Engineer: The target is a heavy metal transport detoxification protein from Thermoanaerobacterium, possibly a single domain of it.

Target sequence: MIKDVKLNVEGLSCPDCSKKIEQALASQEGVKEAKVLFTTGVAKVKFDDGVIGLDKIKSVIKSFGFNVSD

Starting nanobody: QLQLVETGGGLVKPGGSLRLSCVVSGFTVHDYGMAWVRQAPGKELEWVSDIFAIGNIEYYADSVKGRFTISTDNAKNTLYLQMSSLKPEDTAVYYCARVDEHSGSGYAYWGQGTQVTVSS

The two are predicted to dock like this:
Amino acid sequence: MIKDVKLNVEGLSCPDCSKKIEQALASQEGVKEAKVLFTTGVAKVKFDDGVIGLDKIKSVIKSFGFNVSD
Amino acid sequence: QLQLVETGGGLVKPGGSLRLSCVVSGFTVHDYGMAWVRQAPGKELEWVSDIFAIGNIEYYADSVKGRFTISTDNAKNTLYLQMSSLKPEDTAVYYCARVDEHSGSGYAYWGQGTQVTVSS
Repeated sequence: MIKDVKLNVEGLSCPDCSKKIEQALASQEGVKEAKVLFTTGVAKVKFDDGVIGLDKIKSVIKSFGFNVSD
Repeated sequence: QLQLVETGGGLVKPGGSLRLSCVVSGFTVHDYGMAWVRQAPGKELEWVSDIFAIGNIEYYADSVKGRFTISTDNAKNTLYLQMSSLKPEDTAVYYCARVDEHSGSGYAYWGQGTQVTVSS
């Protein structure tokens, strides 16, 4: 089932970081769209929850060194 | 205690190959972005490559693309840099570091470095 989620990415302030995170998310099987807004610190992700779980999406973002909350 | 230890450096002829290793303790390599950064004599630090193993994605500097391969071995908690077609301009001290974009510098926790010398 396709889901849309908004995640808060604490400490995000860098355009290049936002682009890298977007690319990393978009490369995941099951992710349909990913937008990461460094100005608000919000990641908007559209994904198929039958293919990829929200926990994996959060873990990808966390691997860059950021805290993530719903 | 967190520790990153680089090995595998040495002297090699132009066109040669080396594999660098970074053995990590204190955190799981798979869970964080990991990077190779190098410093040639008298030069500033230069980013080489990073890998986000949990996201199955790697990035390379243009100067090394096609010649270097970054990888991890989760069972050994180790980061690798396979270098081939080495050139004299690749001569540098190579450091492994954890990516930490929140930190301002972009990196936390560094190894002590391993010397790579490419010379005829």

Where is the site?

Analyst: It spans two helical stretches of the target, Cys17 to Ser27 and Lys56 to Phe64, plus loop residues including Gln28, Gly65 and Phe66. Numbering is sequential along each chain, with no antibody scheme. All structures and outcomes here are computed, not measured.

Engineer: What happens on changing the binder's isoleucine 57 to glycine, in CDR2?

Analyst: Predicted binding is greatly reduced. Ile57 rests against target Gln23 and Ala24, whereas the glycine variant cannot be placed reliably. Removing the side chain probably costs that packing and loosens the loop.

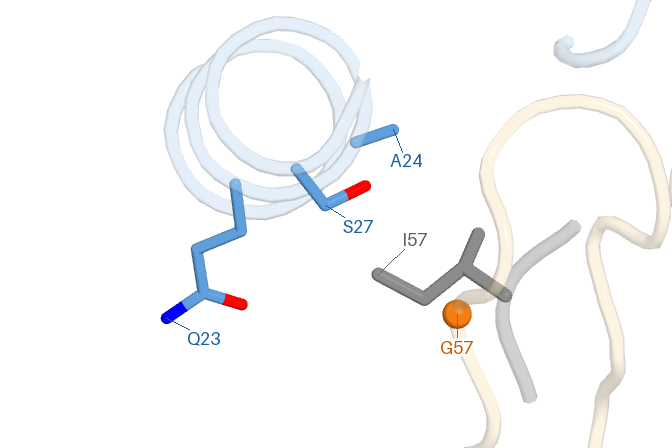
Isoleucine 57 to glycine, with the old side chain gray, the new residue orange, and target Gln23, Ala24 and Ser27 blue. Each close-up shows one of several predicted models, with close polar atoms joined by dashes; the text counts only contacts that most of the models share.

Engineer: And glycine 55 to valine, in the same loop?

Analyst: Computed binding is essentially unchanged, so the parent stays. Valine trades a backbone hydrogen bond to target Gln28 for packing against Gln28 and Val60. Meanwhile, binder Asp50 loses its salt bridge to target Lys20, and binder Tyr59 loses its hydrogen bond and packing there. The effects may cancel.

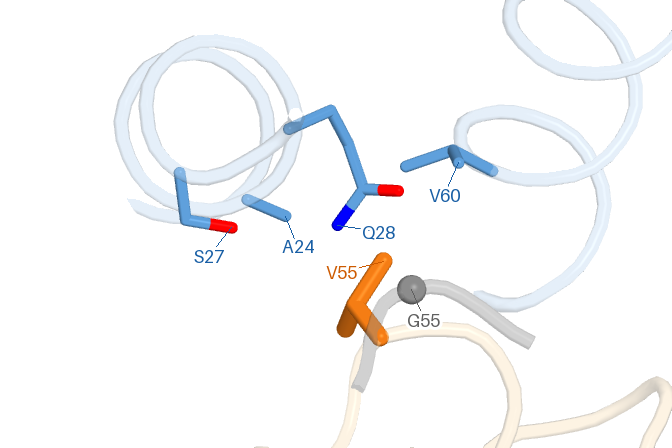
Glycine 55 to valine, with target Ala24, Gln28 and Val60.

Engineer: What about tyrosine 32 to threonine, in CDR1?

Analyst: That brings a large predicted loss. Tyr32 only grazes target Ser63, yet the variant has no dependable docked arrangement. So faint a contact does not explain the result.

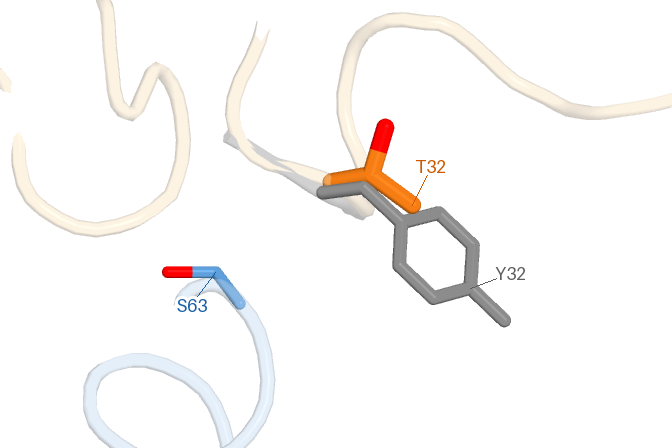
Tyrosine 32 to threonine, with target Ser63.

Engineer: How does histidine 102 to serine fare, in CDR3?

Analyst: The modelled interface improves, and this variant becomes the parent. Histidine lies against target Gly11 and Phe66. Serine gives up Gly11, keeps Phe66 and hydrogen-bonds to the backbone of Gly65. A small hydroxyl side chain seems well suited to approaching this target loop.

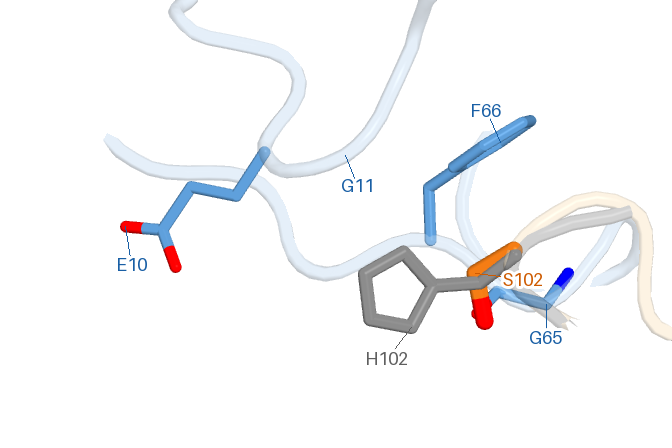
Histidine 102 to serine, with target Gly11, Gly65 and Phe66.

Engineer: On that parent, what does isoleucine 57 to asparagine do?

Analyst: Computed binding goes down sharply. A hydrogen bond to target Ser27 replaces the packing on Gln23 and Ala24. Target Lys20 gains a salt bridge with binder Glu101 but loses its contacts with binder Tyr59. The new polar links apparently cannot make up for the lost packing.

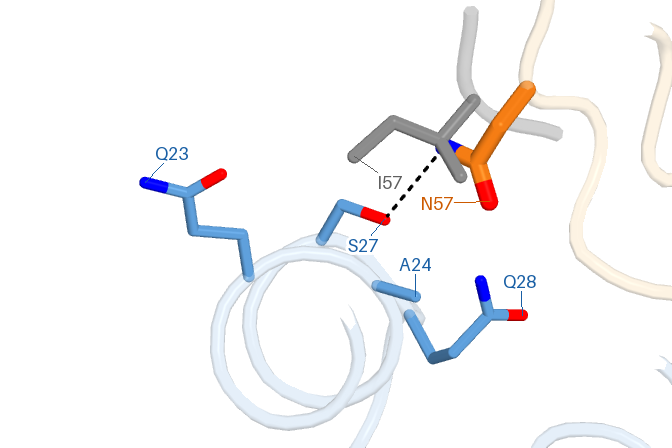
Isoleucine 57 to asparagine, with target Gln23, Ala24 and Ser27.

Engineer: And tyrosine 32 to alanine?

Analyst: It is predicted to destabilize the complex severely. Both residues merely brush target Ser63, so the contacts offer no explanation. Tyrosine's bulk may support the binder's own loops.

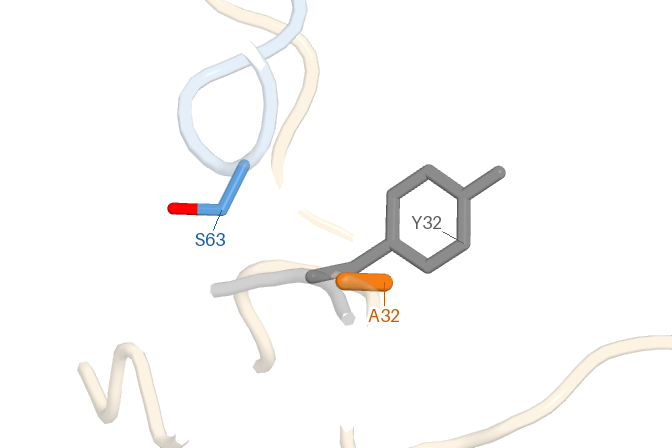
Tyrosine 32 to alanine, with target Ser63.

Engineer: What comes of serine 102 to arginine?

Analyst: Predicted binding is reduced. Arginine lies against target Gly65 and Phe66 but lacks serine's hydrogen bond to the Gly65 backbone. As with histidine, packing alone seems worth less than that bond.

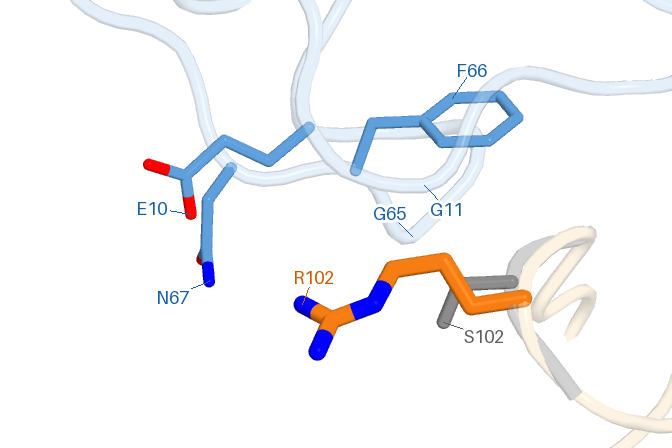
Serine 102 to arginine, with target Gly65 and Phe66.

Engineer: How about tyrosine 32 to isoleucine?

Analyst: Predicted binding stays about level, and the parent keeps tyrosine. Isoleucine makes fuller contact with target Ser63, to no evident benefit. Set beside threonine and alanine, it suggests that this position needs hydrophobic bulk, though not necessarily a ring.

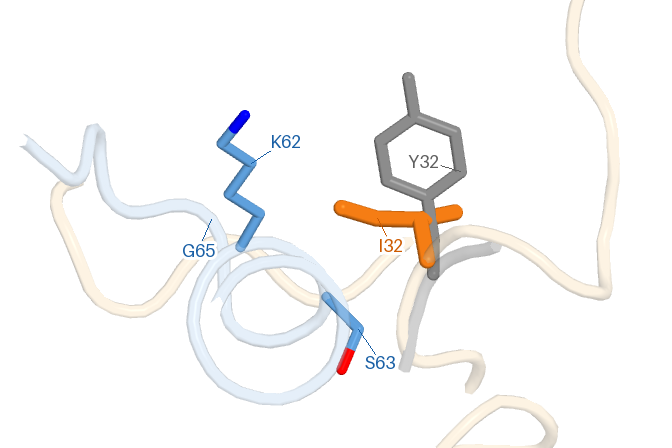
Tyrosine 32 to isoleucine, with target Lys62, Ser63 and Gly65.

Engineer: In CDR2, what about phenylalanine 52 to tryptophan?

Analyst: The modelled interface deteriorates badly. Phe52 sits against target Ser63 and Phe64, at the end of a helix, and with tryptophan no convincing complex emerges. The double ring is probably too large for that space.

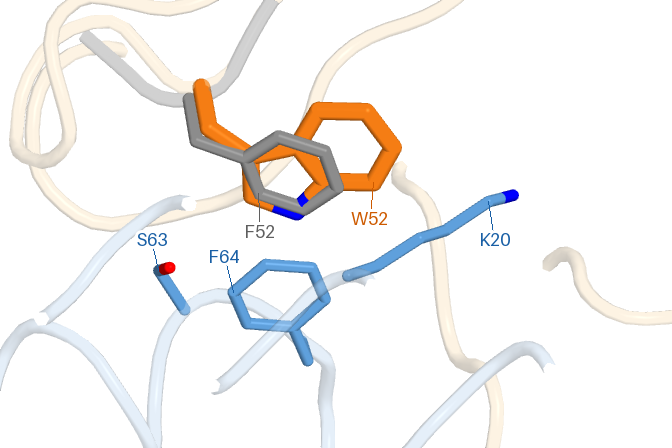
Phenylalanine 52 to tryptophan, with target Lys20, Ser63 and Phe64.

Engineer: And aspartate 100 to phenylalanine, in CDR3?

Analyst: Computed binding goes down. Aspartate skims target Phe64 and Gly65, while phenylalanine presses on Gly65 and binder Val99 gains contact with Phe64. Added packing does not account for the loss; perhaps aspartate helps shape CDR3.

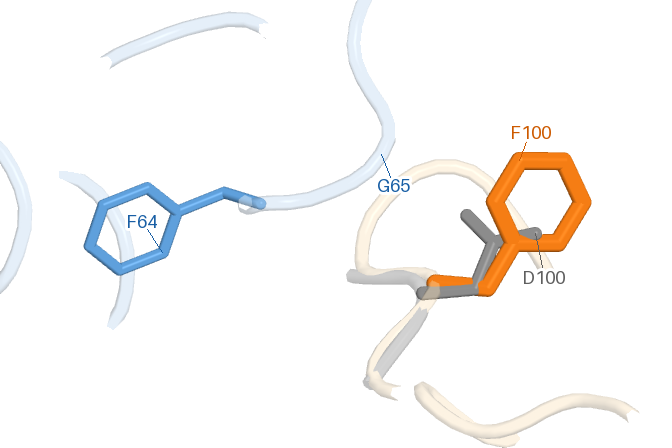
Aspartate 100 to phenylalanine, with target Phe64 and Gly65.

Engineer: What does glycine 55 to histidine do?

Analyst: The predicted loss is large. The parent's backbone hydrogen-bonds to target Gln28 here, but the variant's placement is uncertain. Since valine is tolerated, histidine may be too wide or too polar for the space near target Ala24 and Val60.

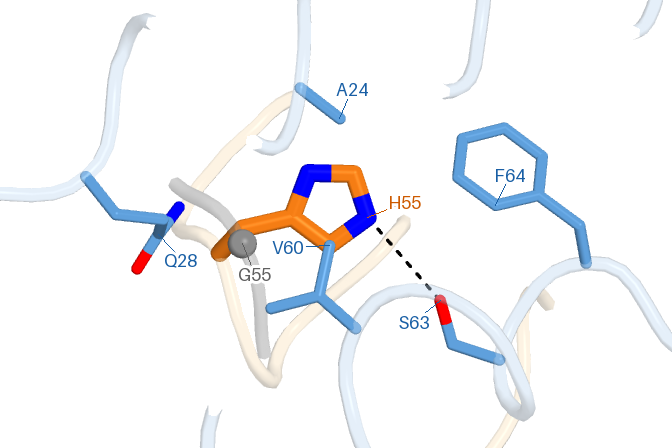
Glycine 55 to histidine, with target Ala24, Gln28 and Val60.

Engineer: How does glutamate 101 to tyrosine fare, in CDR3?

Analyst: Predicted binding is roughly unchanged, so glutamate stays. Both residues lie against target Cys17, Phe64 and Phe66 and form a backbone-to-backbone hydrogen bond with Phe64. Tyrosine adds packing and a hydrogen bond to target Lys20, but the shared contacts appear to matter more.

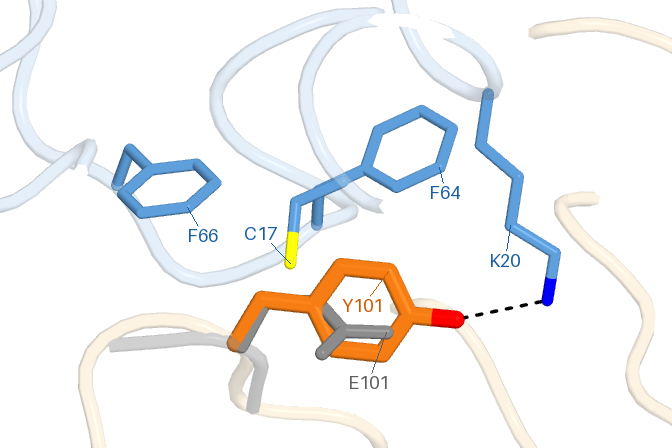
Glutamate 101 to tyrosine, with target Cys17, Lys20, Phe64 and Phe66.

Engineer: And glutamate 101 to arginine?

Analyst: This substitution is predicted to destabilize the complex. Arginine preserves glutamate's packing and backbone bond but brings a positive charge close to target Lys20. Repulsion is the likely cause, as both acidic and neutral residues are accepted here.

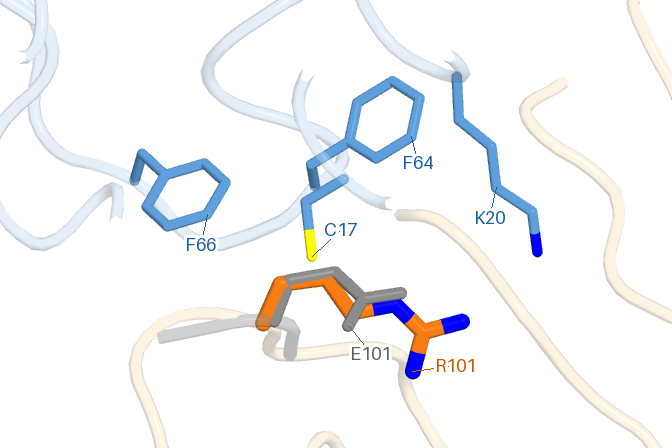
Glutamate 101 to arginine, with target Cys17, Lys20, Phe64 and Phe66.

Engineer: What about glycine 33 to asparagine, in CDR1?

Analyst: Computed binding falls steeply. Gly33 bonds backbone to backbone with target Ser63, and the variant finds no well-defined position on the target. Such a close approach probably leaves little room for a side chain.

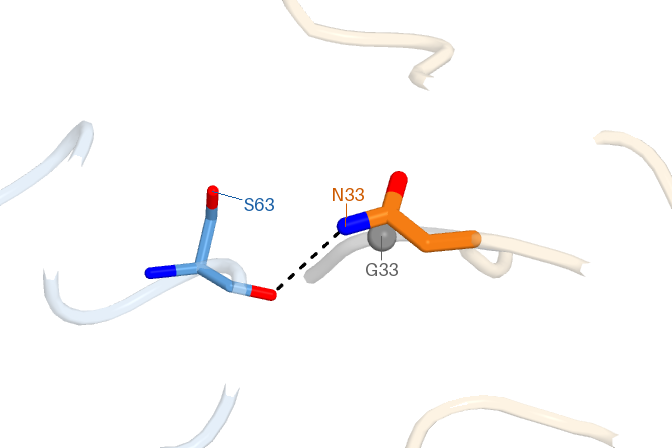
Glycine 33 to asparagine, with target Ser63.

Engineer: What does glycine 55 to valine do on the current parent, which carries Ser102?

Analyst: Predicted binding is improved, making this variant the parent. In place of glycine's backbone bond to target Gln28, valine nestles against Ala24, Gln28 and Val60, a largely nonpolar patch between the helices. Binder Ile57 loses contact with target Gln23, and binder Tyr59 again lets go of target Lys20. This time, however, valine reaches Ala24 and the Asp50 salt bridge survives, which may explain the different outcome.

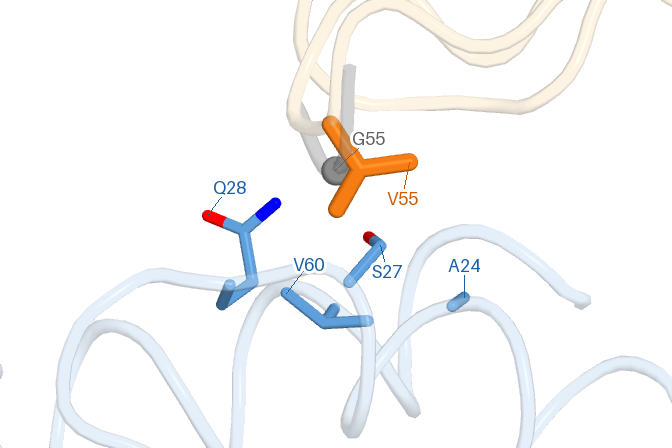
Glycine 55 to valine, with target Ala24, Ser27, Gln28 and Val60.

Engineer: And tyrosine 59 to tryptophan, in CDR2?

Analyst: There is a predicted gain, and the substitution is kept. In the Val55 parent, Tyr59 hardly reaches target Gln23. Tryptophan lies against both Lys20 and Gln23, its broader ring plausibly covering the nonpolar stems of those side chains.

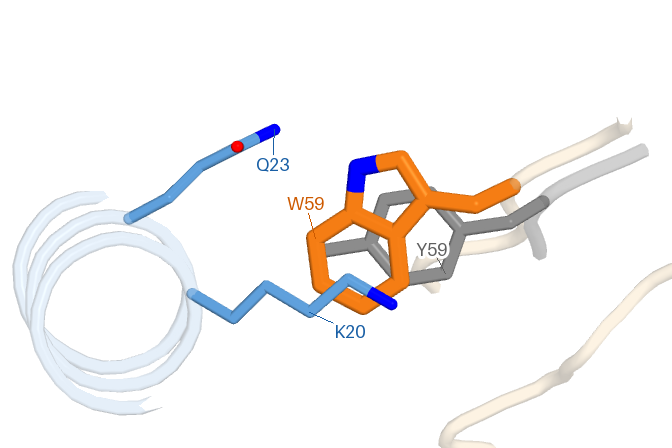
Tyrosine 59 to tryptophan, with target Lys20 and Gln23.

Engineer: Which design ranks highest overall?

Analyst: The one combining histidine 102 to serine, glycine 55 to valine and tyrosine 59 to tryptophan. Its predicted binding is greatly improved over the start, and its interface is modelled with confidence.

Final sequence: QLQLVETGGGLVKPGGSLRLSCVVSGFTVHDYGMAWVRQAPGKELEWVSDIFAIVNIEWYADSVKGRFTISTDNAKNTLYLQMSSLKPEDTAVYYCARVDESSGSGYAYWGQGTQVTVSS

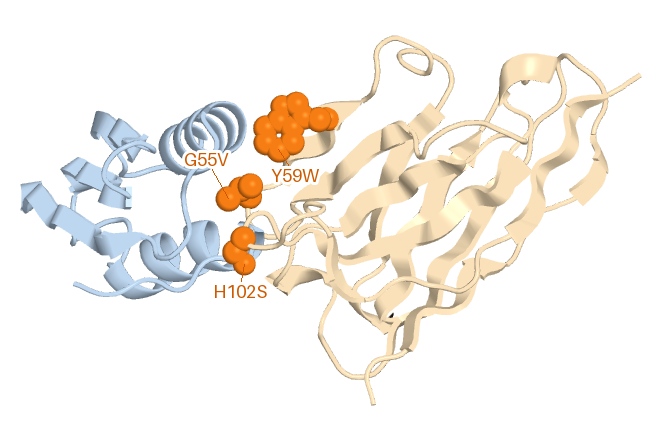
The final complex, with the target pale blue, the binder pale orange and the side chains that differ from the start as orange spheres.

Engineer: So what does this target want from a binder?

Analyst: Along the helices, the predictions favor closely fitted hydrophobic side chains from CDR2: Phe52 on target Ser63 and Phe64, Val55 on Ala24, Gln28 and Val60, Ile57 on Ala24, and Trp59 on Lys20 and Gln23. Binder Ile54 also meets target Lys56 and Ser59, and binder Asp50 pairs with target Lys20, though no variant tests either position.

Around target Ser63 to Phe66, they favor hydrogen bonds to the target's backbone, made by glycine at binder position 33, glutamate or tyrosine at 101, and serine at 102. Binder position 32 appears to need bulk, from tyrosine or isoleucine.

They argue against positive charge near target Lys20 and, in the binder, against glycine or a polar replacement at 57, small residues at 32, phenylalanine at 100, and likely crowding from asparagine at 33, tryptophan at 52 or histidine at 55.